A tryptophan sits on one of the strands of this target, an FBD domain-containing protein from Triticinae, with a tyrosine on a neighbouring strand and a helix completing the site. A script mutated a 90-residue minibinder against this surface, building each variant on the best design so far, the current lead. All structures and outcomes here were computed, and real binding may differ.

Target sequence: MFHRLENIYLGICIWDQRQISATCSLFQNAPNLKMLELWSYPRITWEQYQDQASIQELTREMQMDHLVTANVKHFGGLNYEVDFVAKLLSWAPVLEEVKLEWKGETDRSMVLTKLLALPRVSPGAKIIVT

Starting binder: MARIIPLVAIKKKDENGKISLYPNFKEVEFEDEEELKEKLDKIKEKIEELLEDPDVLFAIVIIDDDEDESFEETVKDMKKLLKKFEEILN

Predicted structure:
């Protein structure tokens, strides 16, 4: 367990369940994590969207008790990216800000509507799209 | 003396589909917050460039401002983490 690990900069393919599972294992071993910066790399188009039921069951008990900020770069508004943001919002009771750096051609207005509807365990958490 | 420890894990897949991770540990020292920002920005640019390569799985940056014996212990702990990742990926 990495008690000194407060900042993670991470580049992954969010659609890949094995990379998400490894990432969750990293988060579980970093109990004092305060800042997450994530580069989203959707390298495969149609086959990249997969059923994430196993990931949801593995991460239901996840808690990121000290996470204050998260920044997702290359955010394209894809469903699996929105699902990951939803998980962060459910895991982090002291979260203050999730920043999404937009990159993509998905309908931004529709994605923003989905994001604003997401429940948050931290009532003061802000979602900022740039 | 405080330091940055970037960890870059490079995924390689053999003919049987087995994934091996190749860690790259490099200690980067800094004196103050301004130097930290400068060095961190350069590391982030390099990480973004590396992440364009499909063989690079992820990169982790640890900021450690404790001057004890920790570099070798930090590398040891990260090697254990990477071993767990190899088990998950396979």
């Amino acid at each position: 367990m990495f008690h000194r690990l407060e900042n993670i900069y991470l580049g992954i393919c969010i659609w890949d369940q094995r990379q998400i599972s490894a990432t969750c294992s990293l988060f579980q071993n970093a109990p004092n994590l305060k800042m997450l910066e994530l580069w989203s790399y959707p390298r495969i188009t149609w086959e990249q969207y997969q059923d994430q039921a196993s990931i949801q069951e593995l991460t239901r008990e996840m808690q990121m008790d000290h996470l204050v900020t998260a920044n997702v770069k290359h955010f394209g508004g894809l469903n699996y990216e929105v699902d990951f943001v939803a998980k962060l919002l459910s895991w982090a009771p002291v979260l203050e800000e999730v920043k999404l750096e937009w990159k993509g051609e998905t309908d931004r207005s529709m994605v923003l509507t989905k994001l604003l509807a997401l429940p948050r365990v931290s009532p003061g958490a802000k979602i900022i799209v740039t | 003396m405080a330091r940055i420890i970037p960890l870059v894990a490079i995924k390689k897949k053999d003919e049987n589909g087995k994934i091996s991770l190749y860690p790259n540990f490099k200690e980067v020292e800094f004196e103050d917050e301004e130097e930290l920002k400068e060095k961190l920005d350069k590391i982030k640019e390099k990480i973004e460039e590396l992440l364009e390569d499909p063989d690079v799985l992820f990169a982790i940056v640890i900021i450690d401002d404790d001057e004890d014996e920790s570099f070798e212990e930090t590398v040891k702990d990260m090697k254990k983490l990477l071993k767990k990742f190899e088990e998950i990926l396979n």

In the starting model, the binder's first helix lay across the target's Tyr9 and Trp39. Its third strand ran beside target Tyr9, and its second helix reached target Phe2 and the helical stretch from Arg18 to Leu26. Every mutation below is in the binder.

Round 1 tried p.Glu48Ala + p.Asp66Glu. Glu48, in the first helix, rested on target Trp39, and loop residue Asp66 formed a salt bridge with target Arg4. The prediction was affinity-neutral, so the starting design stayed. Alanine still touched Trp39 and glutamate kept the bridge, which may explain the tolerance, although binder Lys44 lost its bridge to target Glu37.

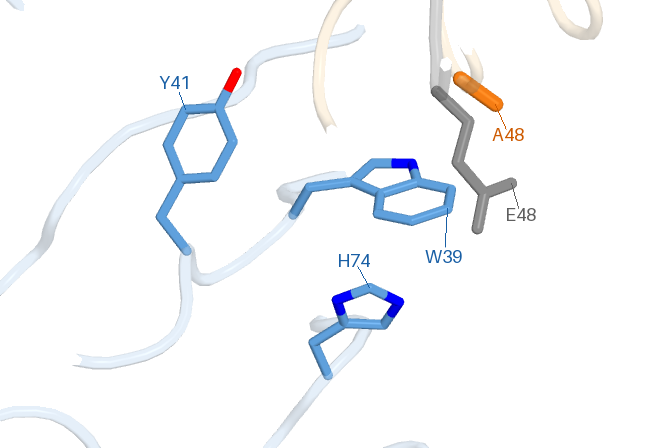
p.Glu48Ala near target Trp39, Tyr41 and His74, with the old side chain gray, the new one orange and target residues blue. Here and below, any dashes link polar atoms that lie close in one sampled model; the text follows the consensus of the predictions, so the two can differ.

Round 2 combined p.Asp53Val + p.Phe58Asp + p.Val61Trp + p.Phe85Trp. Loop residue Asp53 had no steady partner, while Phe58 (loop), Val61 (strand) and Phe85 (second helix) touched the target's Leu10, Tyr9, and Ala22 and Leu26, respectively. It seemed that these left predicted affinity far lower. No reliable complex emerged; added bulk and a charge on a greasy patch were both plausible causes.

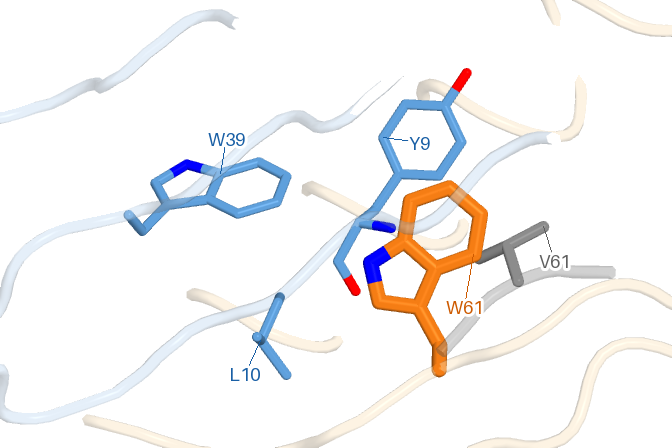
p.Val61Trp laid onto the earlier pose, with target Tyr9, Leu10 and Trp39.

Round 3 tested p.Lys44Gln + p.Val61Ile. Both old residues leaned on target Tyr9, and Lys44, in the first helix, also paired with target Glu37. Predicted affinity was maintained, and the lead was unchanged. Glutamine hydrogen-bonded to Glu37 and reached Trp39, while isoleucine stayed on Tyr9, so each apparently covered its predecessor's job.

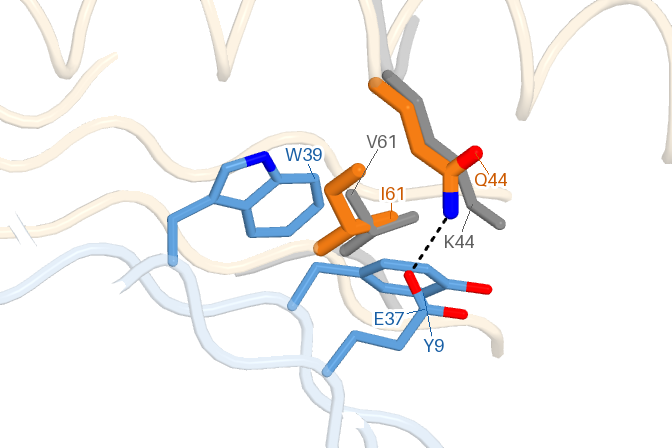
p.Lys44Gln + p.Val61Ile with target Tyr9, Glu37 and Trp39.

Round 4 brought p.Ile63Leu + p.Phe85Asp. Strand residue Ile63 only grazed target Arg4 and Asn7, while Phe85 covered target Ala22 and Leu26. For modelled binding, the pair was very harmful. The binder could not be placed with confidence, perhaps because aspartate is costly to bury against nonpolar side chains.

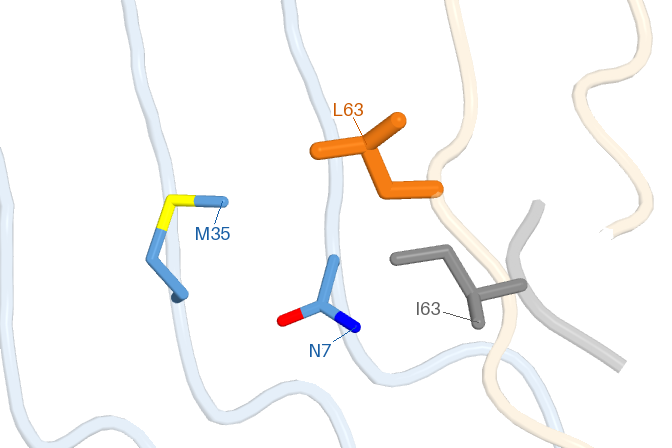
p.Ile63Leu beside target Asn7 and Met35.

Round 5 tried p.Ala59Pro + p.Leu89Phe. Loop residue Ala59 brushed target Tyr9, Leu10 and Gly11; Leu89, ending the second helix, lay against target Arg18 and bonded to it through the backbone. The variant showed a predicted gain in affinity and became the current lead. Pro59 settled on Gly11 with a backbone-to-backbone hydrogen bond, and Phe89 spread across Arg18, Gln19 and Ala22. A stiffer loop or the broader ring may have outweighed losses elsewhere, including Asp66's salt bridge.

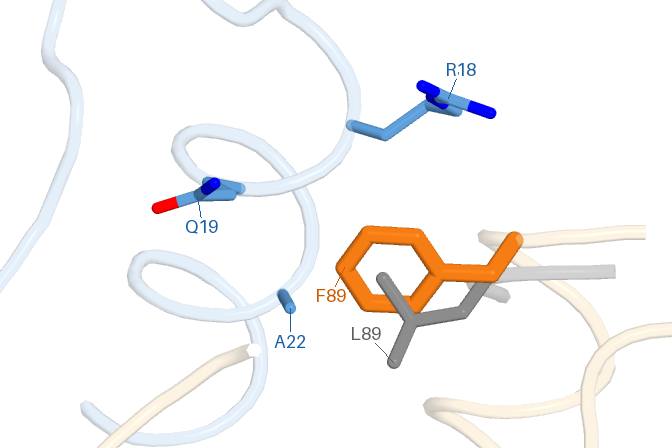
p.Leu89Phe with target Arg18, Gln19 and Ala22.

Round 6 paired p.Leu51Asn + p.Asp53Glu. Leu51, in the first helix, nestled against target Gly11, Trp39 and Tyr41, and both old residues made backbone hydrogen bonds to target Arg43. The prediction was strongly affinity-reducing. No dependable pose remained, possibly because polar asparagine could not replace leucine among the aromatic rings.

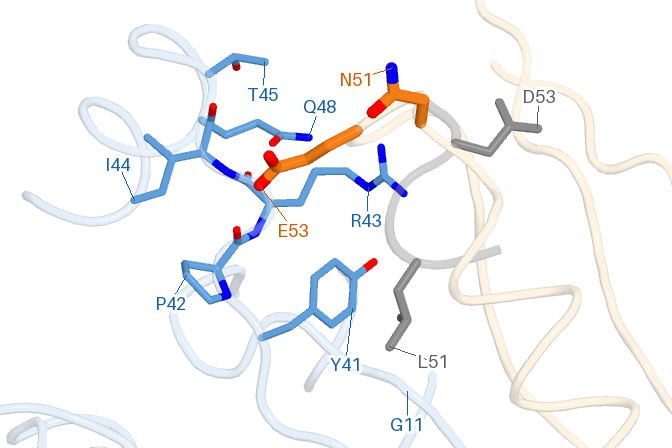
p.Leu51Asn + p.Asp53Glu laid onto the earlier pose, near target Gly11, Tyr41 and Arg43.

Round 7 tested p.Phe58Met + p.Lys84Glu. Phe58 now touched target Ile12, Ala22 and Thr23, while Lys84, in the second helix, hardly reached target Ser25. These appeared to leave predicted affinity higher, and both were kept. Met58 contacted Ile12, Gln19 and Ala22, and Glu84 hydrogen-bonded to Ser25. Either the flexible methionine's fit or the new polar link could have been responsible.

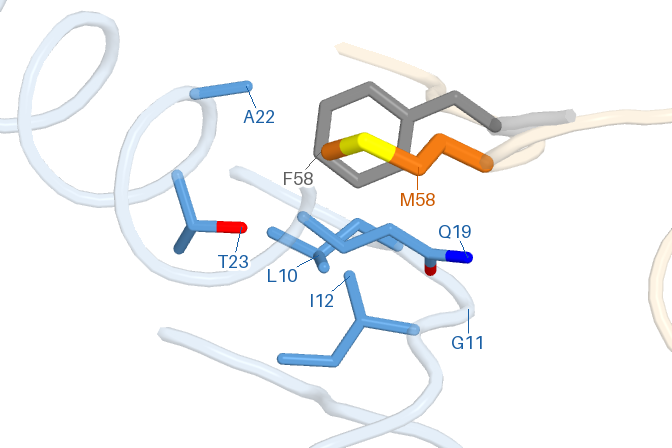
p.Phe58Met among target Leu10, Ile12, Gln19, Ala22 and Thr23.

Round 8 tried p.Leu51Tyr + p.Phe85Leu. Leu51 still sat against target Gly11, Trp39 and Tyr41, and Phe85 against target Ala22. Relative to the current lead, computed affinity decreased sharply. The model found no convincing arrangement. Tyrosine may have been too large for one spot, or leucine too small for the other.

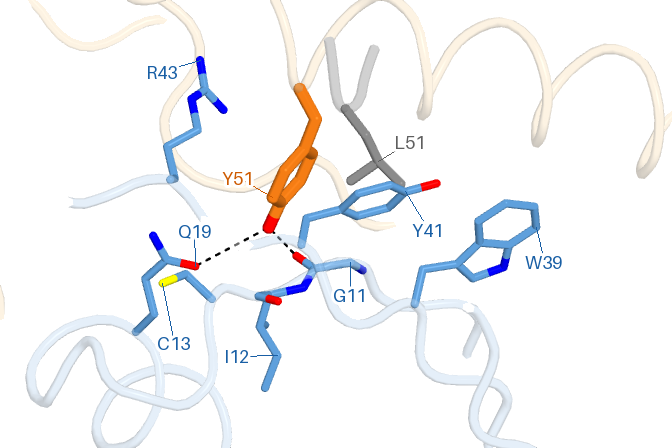
p.Leu51Tyr near target Gly11, Trp39 and Tyr41.

Round 9 combined p.Ile47Val + p.Val61Ile + p.Glu67Pro + p.Phe89Leu. Ile47, in the first helix, touched target Trp39, and Val61 held target Tyr9 by both side chain and backbone. Loop residue Glu67 had no lasting contact, while Phe89 met target Arg18, Gln19 and Ala22. For predicted binding the set was beneficial, and all four carried forward. Val47 and Ile61 kept the same partners, Pro67 stayed clear of the target, and Leu89 retained only Arg18. These contacts did not explain the gain.

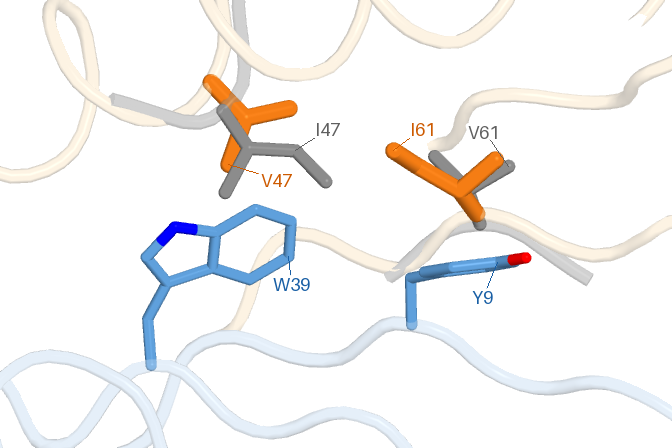
p.Val61Ile + p.Ile47Val with target Tyr9 and Trp39.

Round 10 tested p.Leu51Tyr + p.Glu52Phe. Leu51 occupied its place by target Gly11, Trp39 and Tyr41; its helix neighbour Glu52 had no steady partner. The variant showed a large predicted loss in affinity. Tyr51 touched target Tyr41 and Pro42 but had left Gly11 and Trp39, binder Glu48 lost a hydrogen bond to Trp39, and Phe52 found no partner. The ring probably did not fit where leucine had.

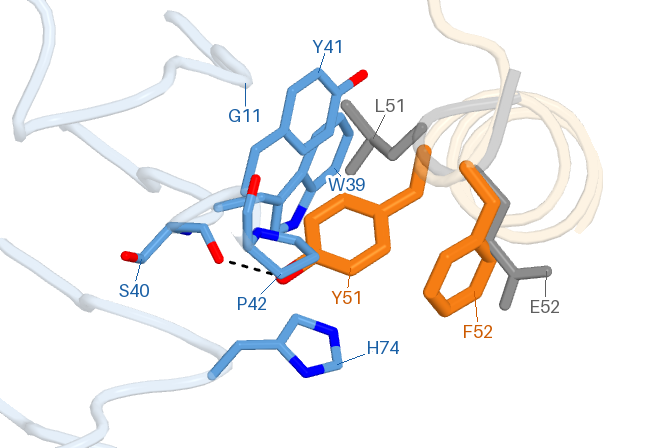
p.Leu51Tyr + p.Glu52Phe near target Gly11, Trp39, Tyr41 and Pro42.

Round 11 brought p.Lys44Ile + p.Met58Trp + p.Ile61Met + p.Asp66Tyr. Lys44 and Asp66 formed salt bridges with target Glu37 and Arg4, Ile61 held target Tyr9, and Met58 lay among target Leu10, Ile12, Gln19, Ala22 and Thr23. The prediction was strongly affinity-reducing. With no trustworthy pose, the removed charges and possible crowding at position 58 could not be separated.

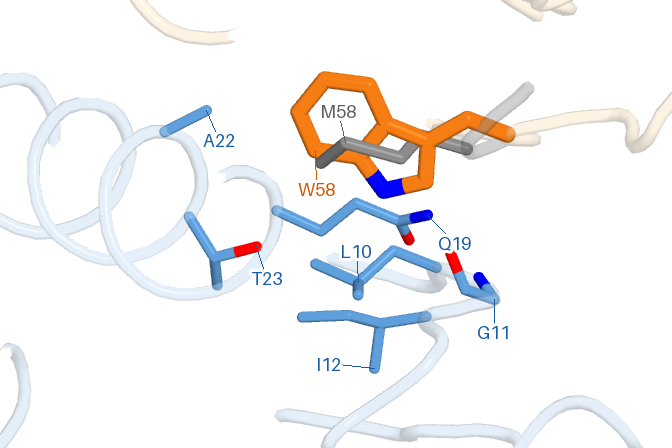
p.Met58Trp among target Leu10, Ile12, Gln19, Ala22 and Thr23.

Round 12 tried p.Glu48Asp + p.Ile62Tyr + p.Asp77Tyr + p.Ile88Leu. Glu48 hydrogen-bonded to target Trp39, and strand residue Ile62 touched target Leu5. In the second helix, Asp77 met target Phe2, and Ile88 met target Arg18, Ser21 and Ala22. Together they seemed to leave predicted affinity much lower. The complex became uncertain; the bulky tyrosines may have been hard to accommodate, but no mutation was isolated.

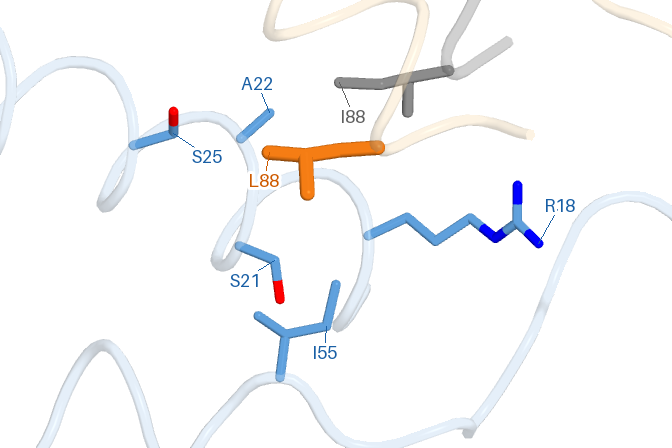
p.Ile88Leu near target Arg18, Ser21, Ala22 and Ser25.

Round 13 paired p.Glu48Gln + p.Ile61Phe, replacing the residues that bonded to and rested on target Trp39 and Tyr9, respectively. Modelled affinity decreased steeply. Gln48 only skimmed target Trp39 and His74, and Phe61 kept the backbone bond but no longer packed against Tyr9. Since alanine at 48 had been tolerated earlier, phenylalanine was the likelier cause.

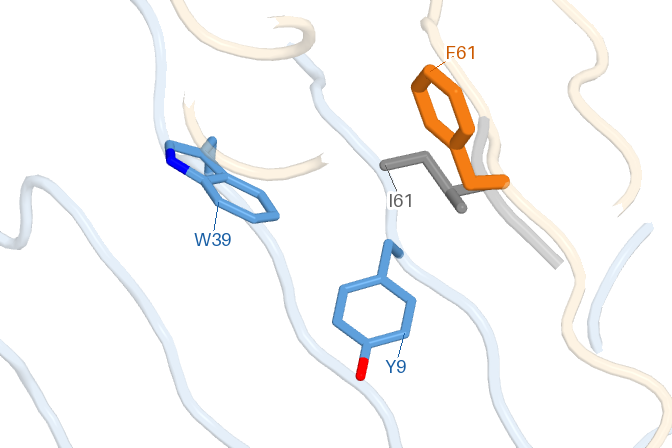
p.Ile61Phe with target Tyr9 and Trp39.

Round 14 tested p.Ile61Leu + p.Met78Trp. Ile61 lay along target Tyr9, and Met78, in the second helix, touched target Phe2. For computed binding, the pair was very harmful. Leu61 preserved the Tyr9 contacts and Trp78 added target Leu5 and Leu26, but binder Leu40 slipped off Tyr9 and Met58 off target Leu10. The large ring may have shifted the binder, or leucine may have suited the strand less well.

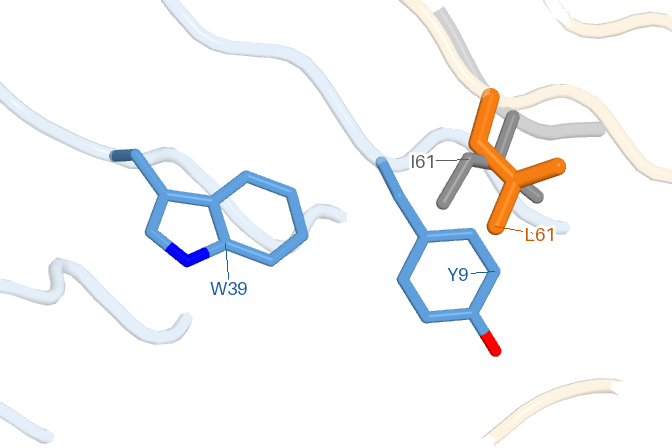
p.Ile61Leu with target Tyr9 and Trp39.

Round 15 tried p.Ile60Val + p.Ile61Trp, on adjacent strand residues that touched target Leu10 and Tyr9, respectively. The variant showed a large predicted loss in affinity. As with the earlier tryptophan at 61, no credible pose was found, suggesting too much bulk there, though the shorter valine may have contributed.

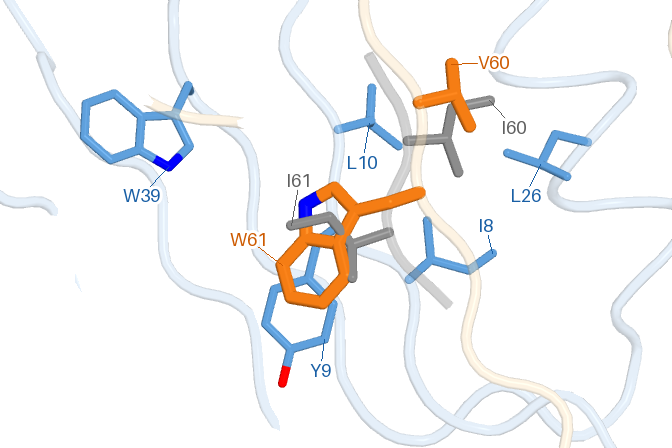
p.Ile61Trp + p.Ile60Val near target Tyr9, Leu10, Leu26 and Trp39.

Round 16 combined p.Glu69Arg + p.Leu89Phe. Loop residue Glu69 had no regular contact, and Leu89 lay against target Arg18. The prediction was affinity-enhancing, and this became the current lead. Arg69 just brushed target Met1 and Phe2, while Phe89 covered Arg18 and Gln19. The wider ring may have helped, although round 9 had improved while removing it.

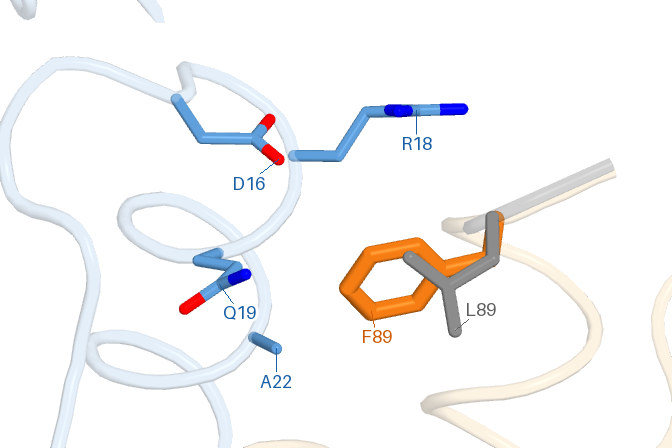
p.Leu89Phe with target Asp16, Arg18, Gln19 and Ala22.

Round 17 tested p.Lys46Glu + p.Pro59Val. Lys46, in the first helix, had no steady partner, while Pro59 rested on and bonded to target Gly11. These appeared to leave predicted affinity lower. Val59 kept the backbone bond but lost the packing, and binder Met58 let go of target Leu10 and Ala22. Proline may have been holding this loop in shape.

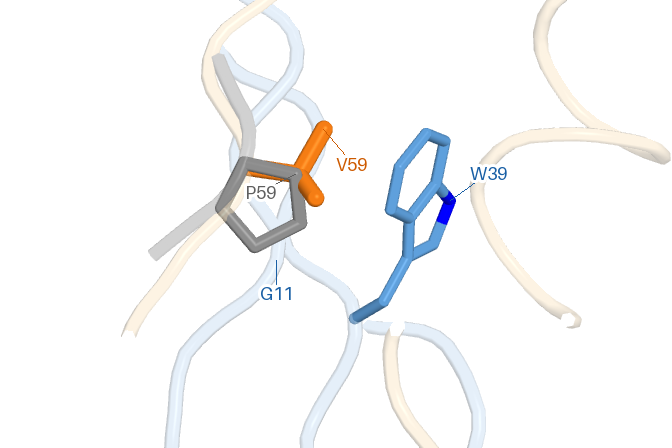
p.Pro59Val with target Gly11 and Trp39.

The best design overall came from round 16, with a confidently modelled interface and far better predicted binding than the start. It carried p.Ile47Val + p.Phe58Met + p.Ala59Pro + p.Val61Ile + p.Glu67Pro + p.Glu69Arg + p.Lys84Glu + p.Leu89Phe.

Final binder: MARIIPLVAIKKKDENGKISLYPNFKEVEFEDEEELKEKLDKIKEKVEELLEDPDVLMPIIIIDDDPDRSFEETVKDMKKLLKEFEEIFN

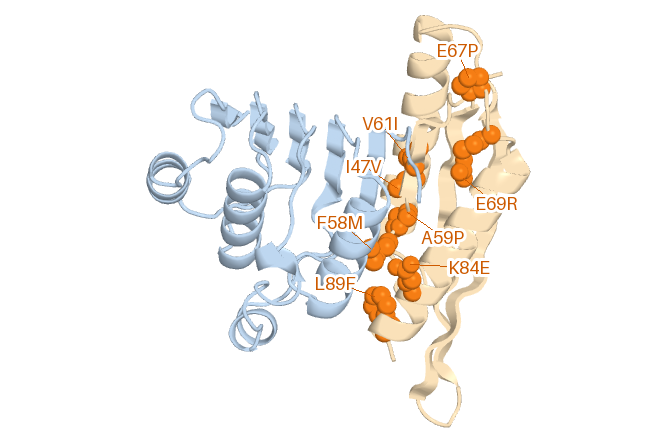
The final complex, target pale blue and binder pale orange, with side chains that differ from the start as orange spheres.

The predictions favored a binder whose backbone paired with target Tyr9 and Gly11, using a beta-branched valine or isoleucine at 61 and proline at 59. Around target Trp39 and Tyr41, they favored leucine at 51 and a compact hydrophobic residue at 47, with lysine or glutamine at 44 to meet target Glu37. Along the target's helix, they favored flexible methionine at 58, glutamate at 84 for target Ser25, phenylalanine at 85, and phenylalanine or leucine at 89. An acidic residue at 66 suited target Arg4.

The changes to avoid, in these predictions, were replacing Leu51 or Phe85, putting aromatic residues, leucine or methionine at 61, and introducing tryptophan at the interface. Every variant that did so fared far worse, though each also carried other mutations, so these are patterns across rounds and no single substitution was shown to be the cause.